# Designing a minibinder for ribosomal protein uL29

The target is large ribosomal subunit protein uL29 from an Armatimonadota bacterium.

Target sequence: MRLAQHRDQLRQSSTSELERMLQEERKNLFMARRDSATKQLENPRRMRQARKNIARILTFIRQRELESAKGNG

Starting binder sequence: SLEEEIERRRERLERLKERIKRRIKKLKDEDDDEENIELLYDHFELIELIEKFVKKAKKSPKPSIIEEIESNIDFIEDVLEDIEEED

Predicted complex (target, then binder):
């Protein structure tokens, strides 16, 4: 999946889809941390990429939560 | 007081907004890392939404709203720290 398409997909995904994708990325981060500890830094790029993906997903989730609270109020 | 707690969060948001502006400028000056620049812009947009909620919260202060604002501030701070560690 291309980088620009991934961000567009996140922007159009529902909150529940984003939460599912968040759990997968947290699992990816855990695996990358275990691989890095075992291989002495061979996966620093994977770990940073997982953190960035988590941050993107969380940003969109929080934006939707704030926008939804405005709609309700 | 709830108003003082809200004002403290507003001050933290201003500091985060300044940190993000400086980081974006640094990355643009280095012609570096388009992904981090886009990520920082996304968080800048989130801060602007939080600022609107801070203004709304001042008119009707509630502990739950303050907790939500604090949670979002903590999240943005964590992301910025991760980006700063890449340098």
């Amino acid at each position: 999946m291309r980088l620009a398409q991934h961000r567009d997909q996140l922007r159009q995904s529902s909150t529940s889809e984003l939460e599912r994708m968040l759990q997968e990325e947290r699992k990816n981060l855990f695996m990358a941390r275990r691989d890095s500890a075992t291989k002495q830094l061979e996966n620093p790029r994977r770990m940073r990429q997982a953190r960035k993906n988590i941050a993107r997903i969380l940003t969109f989730i929080r934006q939707r939560e704030l926008e939804s609270a405005k709609g309700n109020g | 007081s709830l108003e003082e707690e809200i004002e403290r969060r507003r001050e933290r948001l201003e500091r985060l907004k300044e940190r993000i502006k400086r980081r974006i400028k640094k990355l643009k000056d280095e012609d570096d890392d388009e992904e981090n620049i886009e990520l920082l812009y996304d968080h800048f947009e989130l801060i602007e939404l939080i600022e609107k909620f801070v203004k709304k919260a001042k008119k009707s202060p509630k502990p739950s709203i303050i907790e939500e604002i604090e949670s979002n501030i903590d999240f943005i701070e964590d992301v910025l720290e991760d980006i700063e560690e890449e340098d």

Every structure here is predicted, and every statement about binding is inferred from those predictions rather than measured.

## Design 1

Q: What happens when p.Phe75Tyr adds a hydroxyl to a ring in the binder's third helix?

A: Predicted affinity is about the same, so the starting binder remains the parent, the best design so far and the basis for the next swap. Binder Phe75 lies against target Ala55, Leu58, Thr59 and Arg62. Tyrosine keeps most of that packing and forms hydrogen bonds to target Thr59 and the backbone of Ala55. These bonds may only repay the cost of taking the hydroxyl out of water.

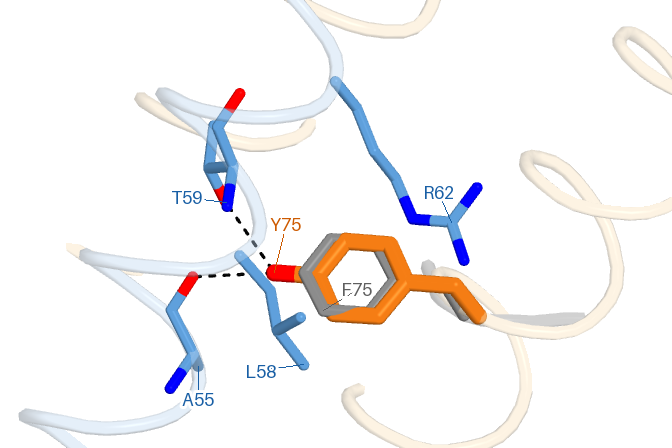
The swap p.Phe75Tyr, with the old side chain in gray, the new one in orange, and target Ala55, Leu58, Thr59 and Arg62 in blue. Here and below, any dashes link polar atoms that lie close in one sampled model; the description keeps to bonds found in a majority of the models.

## Design 2

Q: How does the charge reversal p.Lys56Glu, in the binder's second helix, fare?

A: It scores about level with the parent and is not kept. Binder Lys56 only grazes target Ala69, Lys70 and Gly73, and glutamate finds no lasting partner. Binder Lys52 no longer sits near the like charge of target Lys70, but this brings no evident benefit.

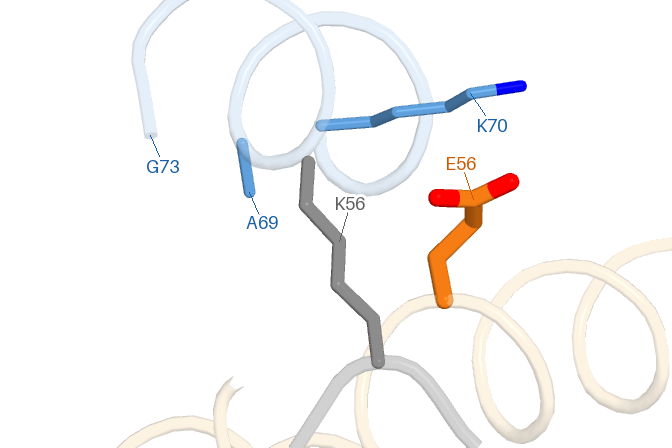
The swap p.Lys56Glu beside target Ala69, Lys70 and Gly73.

## Design 3

Q: What does p.Glu86Phe do at the end of the binder's third helix?

A: The design is predicted to bind more weakly, and the parent stands. Binder Glu86 rests against target Arg48 and forms salt bridges with Arg48 and Lys52. With phenylalanine, the binder cannot be placed reliably. A neutral ring cannot make those salt bridges, which probably explains the loss.

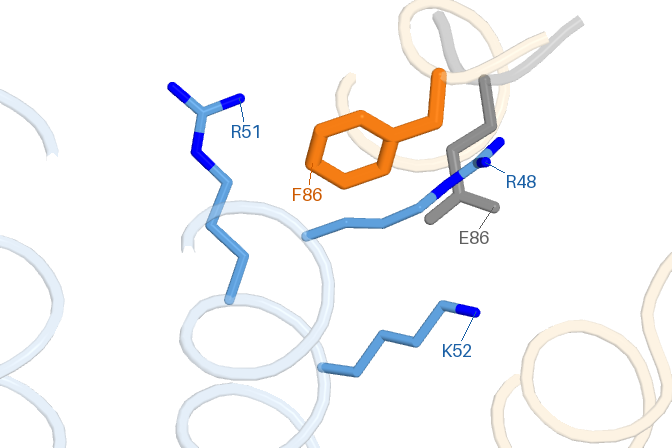
The swap p.Glu86Phe with target Arg48, Arg51 and Lys52.

## Design 4

Q: What follows when p.Leu49Lys puts a positive charge in the binder's second helix?

A: Predicted affinity is higher, and this design becomes the parent. Binder Leu49 leans on target Gln63. Lysine preserves that contact and adds a salt bridge to target Glu67, so its long hydrocarbon stem and charged tip seem well suited to this polar site.

Elsewhere, binder Glu45 gains a salt bridge to target Arg11. Close approaches of like charges also disappear, between binder Lys52 and target Lys70 and between binder Glu68 and target Glu65. These shifts may contribute too.

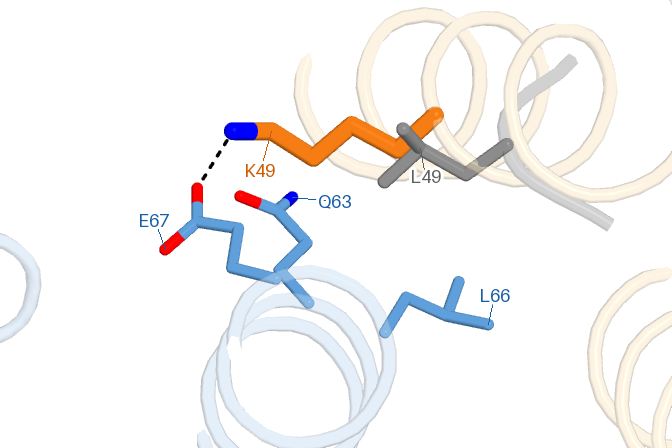
The swap p.Leu49Lys with target Gln63, Leu66 and Glu67.

## Design 5

Q: How does a lysine fare in the binder's third helix, with p.Ser71Lys?

A: This design underperforms the parent in silico and is dropped. Binder Ser71 forms a hydrogen bond with target Arg62, whereas the lysine variant has no dependable docking arrangement. Trading that bond for a positive charge near arginine may be costly in this parent, though that does not show that serine is essential.

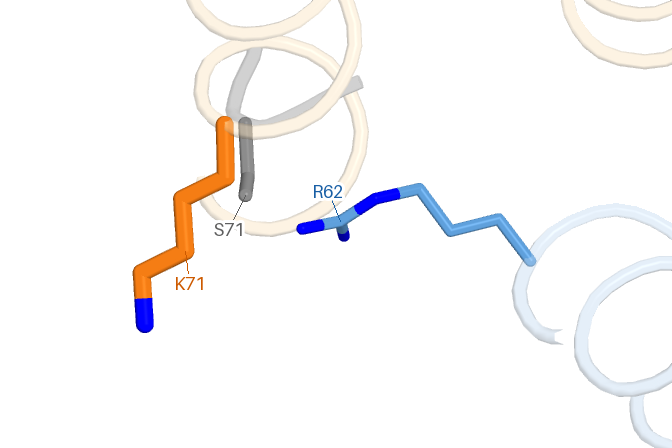
The swap p.Ser71Lys beside target Arg62.

## Design 6

Q: What is the effect of p.Glu45Pro, midway along the binder's second helix?

A: Predicted affinity is lower, so glutamate stays. Binder Glu45 forms salt bridges with target Arg7 and Arg11 and touches Gln63. The proline variant's position on the target is uncertain. Proline removes the charge and also lacks the backbone amide hydrogen that helps hold a helix together, so either effect could be responsible.

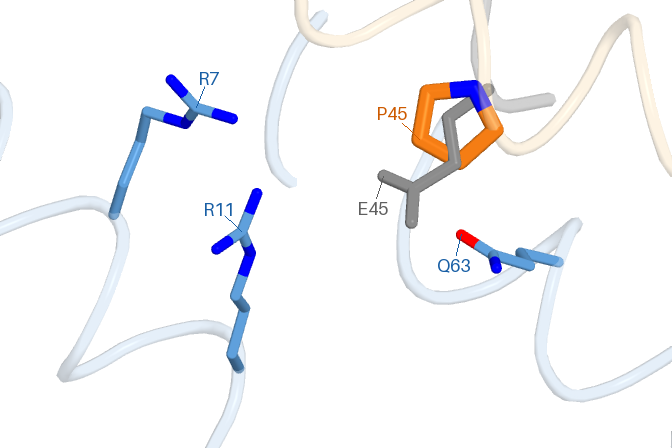
The swap p.Glu45Pro with target Arg7, Arg11 and Gln63.

## Design 7

Q: What comes of p.Asp42Leu, which trades an acid for a hydrophobic side chain in the binder's second helix?

A: The design is predicted to bind more tightly and becomes the parent, carrying Leu42 alongside Lys49. Binder Asp42 touches target Arg7 and Phe60, with a salt bridge to Arg7. Leucine gives up the bridge but nestles against target Arg7, Arg56 and Phe60. An aromatic ring flanked by arginine stems plausibly suits a nonpolar group better than a carboxylate.

Nearby, binder Glu38 gains a salt bridge to target Arg56 and loses contact with Leu3, while binder Glu45 loses its bridge to target Arg7.

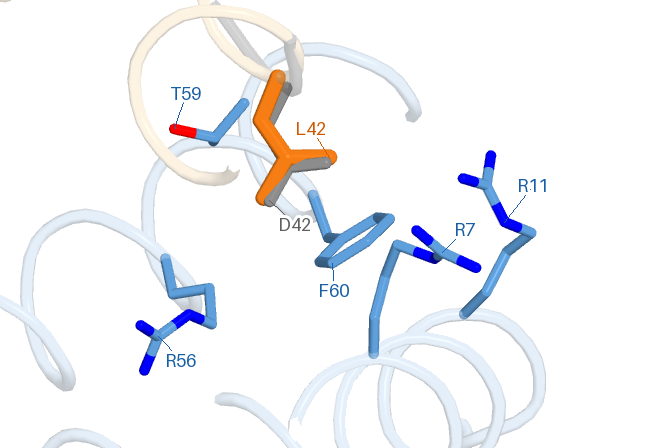
The swap p.Asp42Leu among target Arg7, Arg11, Arg56, Thr59 and Phe60.

## Design 8

Q: What happens when p.Asn72Ala trims a side chain in the binder's third helix?

A: The design scores far below the parent and is discarded. Binder Asn72 both lies against target Arg62 and forms a hydrogen bond with it. With alanine, no trustworthy arrangement of the complex emerges. A methyl group has less reach and cannot make that bond, which suggests that the amide helps anchor this helix.

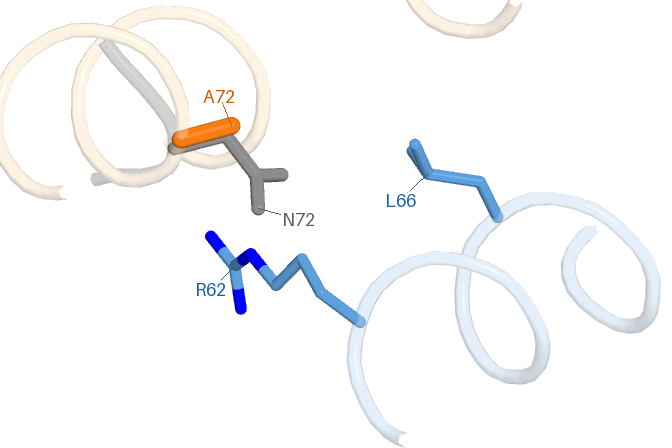
The swap p.Asn72Ala with target Arg62 and Leu66.

## Design 9

Q: What does p.Ala57Asn change, late in the binder's second helix?

A: Predicted affinity is essentially unchanged, and the parent is retained. Neither alanine nor asparagine holds a persistent contact with the target, so the added amide apparently has little to act on.

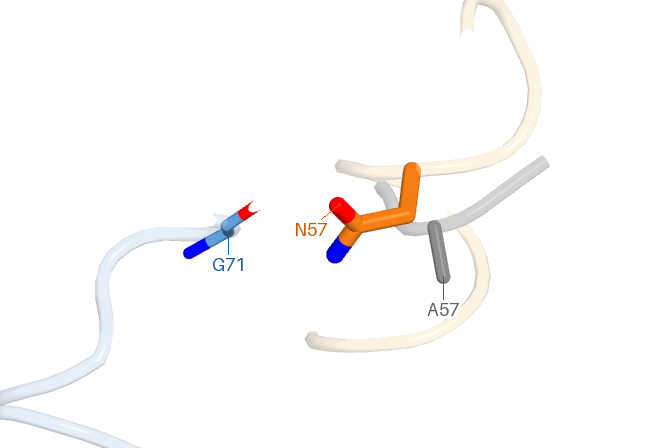
The swap p.Ala57Asn with target Gly71.

## Design 10

Q: How does p.Asn72Gln fare, keeping the amide in the binder's third helix but lengthening its stem?

A: It is predicted to bind more weakly, so asparagine stays. Glutamine still touches target Arg62 but loses the hydrogen bond. Binder Asp33 gains a salt bridge to target Lys52, and binder Glu38 switches its bridge from target Arg56 to Arg7.

The extra methylene probably puts the amide out of position. The remaining packing may be why the penalty is smaller than with alanine.

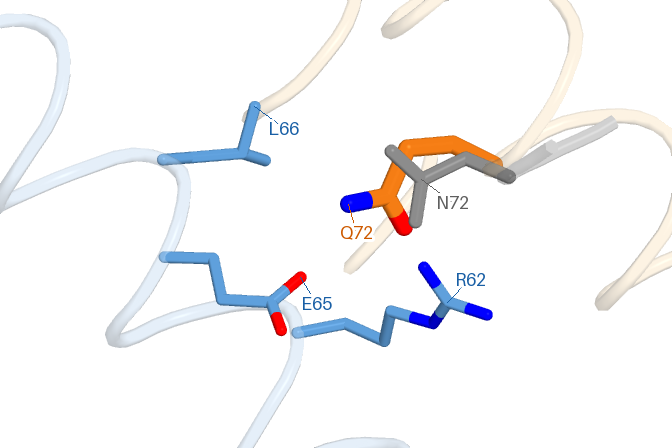
The swap p.Asn72Gln with target Arg62, Glu65 and Leu66.

## Design 11

Q: What happens with p.Glu86Tyr, which places a polar aromatic near the binder's C-terminus?

A: Predicted affinity is much lower, and the swap is dropped. Tyrosine still rests on target Arg48, but glutamate's salt bridges to Arg48 and Lys52 are gone. Binder Asp33 picks up a bridge to target Lys52, and binder Leu42 shifts contact from target Arg7 to Thr59. Together with the phenylalanine result, this suggests that packing cannot replace negative charge at this basic patch.

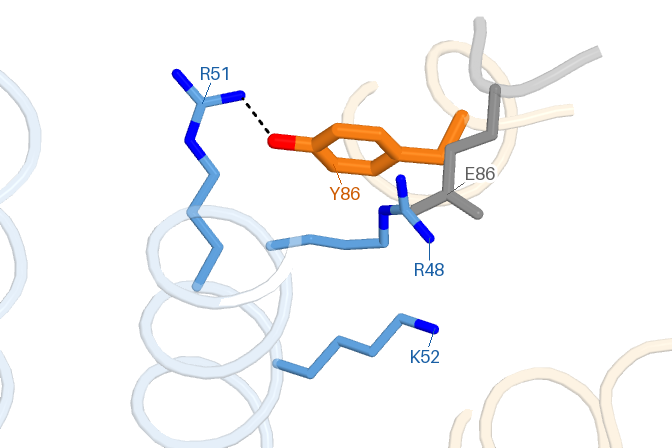
The swap p.Glu86Tyr with target Arg48, Arg51 and Lys52.

## Design 12

Q: What results from p.His43Gln in the binder's second helix?

A: The design outperforms the parent in silico and replaces it, adding Gln43 to Leu42 and Lys49. Histidine and glutamine both form a hydrogen bond with target Thr59, so the local contact does not explain the gain.

Farther away, binder Asp82 gains a salt bridge to target Lys52, binder Glu86 gains one to target Arg51, and binder Lys49 settles against target Glu67. Binder Phe75 loses touch with target Ala55. The flexible glutamine may let the binder seat itself a little differently.

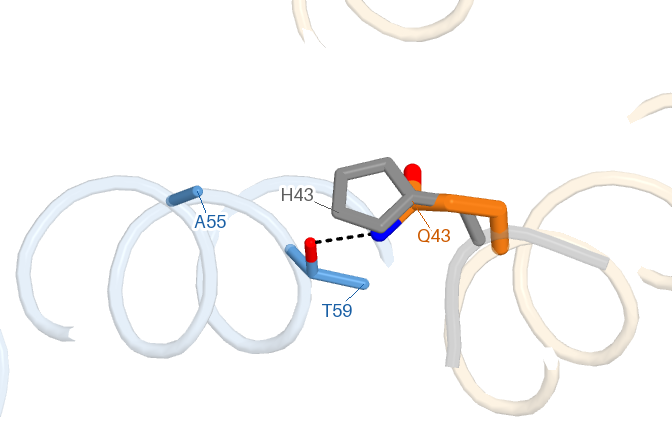
The swap p.His43Gln with target Ala55 and Thr59.

## Design 13

Q: How does p.Lys56Glu behave in the second helix of this new parent?

A: It again scores about the same and is not carried forward. Binder Lys56 now lies against target Lys70, yet glutamate makes no stable contact in its place. An opposite charge nearby does not guarantee a salt bridge, perhaps because water competes well at the interface's edge.

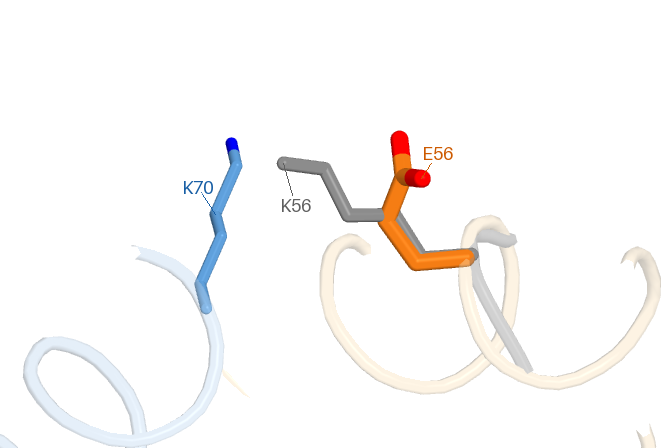
The swap p.Lys56Glu beside target Lys70.

## Design 14

Q: What does p.Glu34Pro do at the start of the binder's second helix?

A: Predicted affinity holds about steady, and the parent stands. Binder Glu34 only brushes target Leu3, while proline makes fuller contact with it. Binder Lys56 meanwhile loses contact with target Lys70. A helix's first turn generally accommodates proline, which may help explain the contrast with binder position 45.

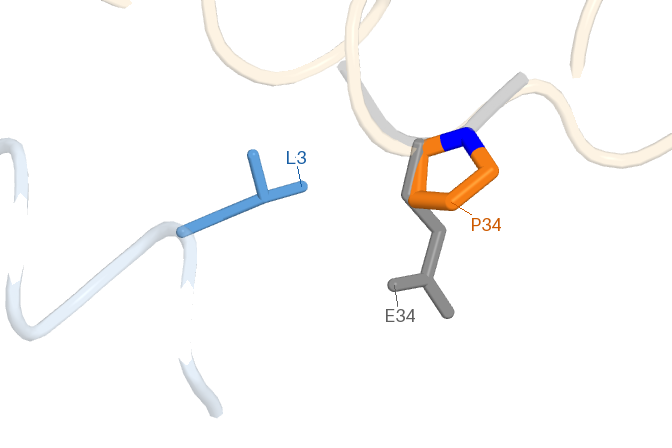
The swap p.Glu34Pro beside target Leu3.

## Design 15

Q: What happens when p.Ser71Lys is made in the third helix of the current parent?

A: This time it performs on a par with the parent in silico, and serine stays. The hydrogen bond to target Arg62 is lost, and lysine lies along that arginine despite their like charges. Binder Glu68 comes near the like-charged target Glu65, and binder Lys56 parts from target Lys70.

The parent has acquired Leu42 and Gln43 since design 5, and the resulting interface may absorb the disturbance better. A swap's effect can depend on its background.

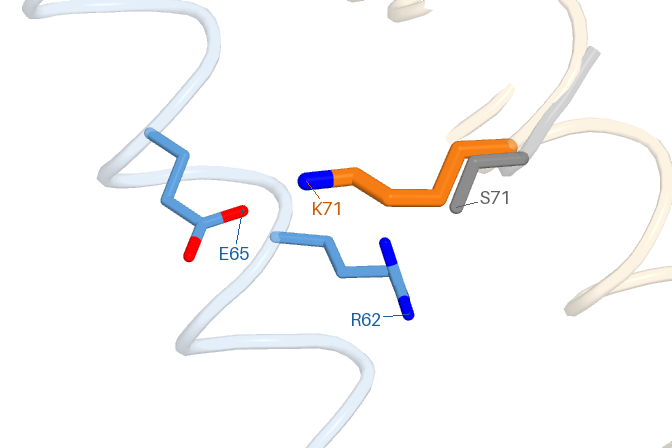
The swap p.Ser71Lys with target Arg62 and Glu65.

## Design 16

Q: What is the effect of p.Asp29Glu in the binder's first helix?

A: The design is predicted to bind about as tightly as the parent and is not adopted. Neither acid engages the target consistently, so the added length presumably leaves the interface undisturbed.

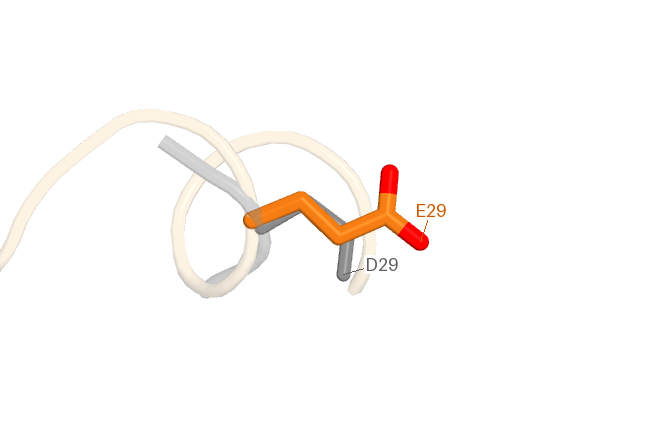
The swap p.Asp29Glu, with no target residue near enough to draw.

## Design 17

Q: What follows when p.Glu35Gln removes a charge early in the binder's second helix?

A: Predicted affinity is much the same, so the parent is kept. Binder Glu35 touches target Leu3, Lys52 and Arg56, forms salt bridges with Arg48 and Arg56, and hydrogen-bonds to Gln49. Glutamine loses the bridges but still touches target Leu3 and hydrogen-bonds to Gln49 and Arg56. Neutral hydrogen bonding appears sufficient here.

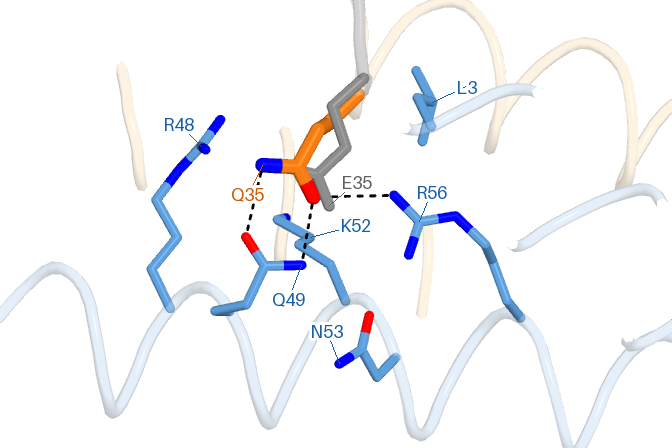
The swap p.Glu35Gln among target Leu3, Arg48, Gln49, Lys52, Asn53 and Arg56.

## What the target wants from a binder

The best overall is design 12, carrying p.Asp42Leu/p.His43Gln/p.Leu49Lys. It scores far above the starting binder, and its interface is predicted with confidence.

Final binder sequence: SLEEEIERRRERLERLKERIKRRIKKLKDEDDDEENIELLYLQFELIEKIEKFVKKAKKSPKPSIIEEIESNIDFIEDVLEDIEEED

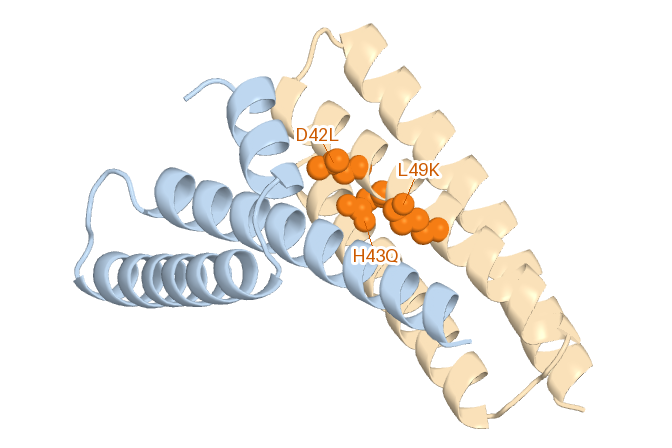
The final complex, with the target in pale blue, the binder in pale orange, and side chains that differ from the start as orange spheres.

The predictions favor a binder whose second and third helices lay nonpolar side chains along the target from Ala55 to Ala69. Binder Leu39, Leu46, Ile50 and Phe53 contribute to that surface, though none was varied. Binder position 75 accepts phenylalanine or tyrosine, and position 42 prefers leucine to aspartate beside target Phe60.

Among the central polar contacts, the predictions favor binder Asn72, whose short amide bonds to target Arg62, and glutamine over histidine at binder position 43, facing target Thr59. Around them, they favor complementary charges: binder Glu86 against target Arg48, Arg51 and Lys52, and binder Lys49 against target Glu67. Binder Glu45 pairs with target Arg11, but was compared only with proline.

The binder swaps to avoid, by these predictions, are aromatics at 86, alanine or glutamine at 72, and proline at 45. Lysine at 71 is harmful or neutral depending on the parent, while the swaps tried at 29, 34, 35, 56 and 57 leave predicted affinity about where it was.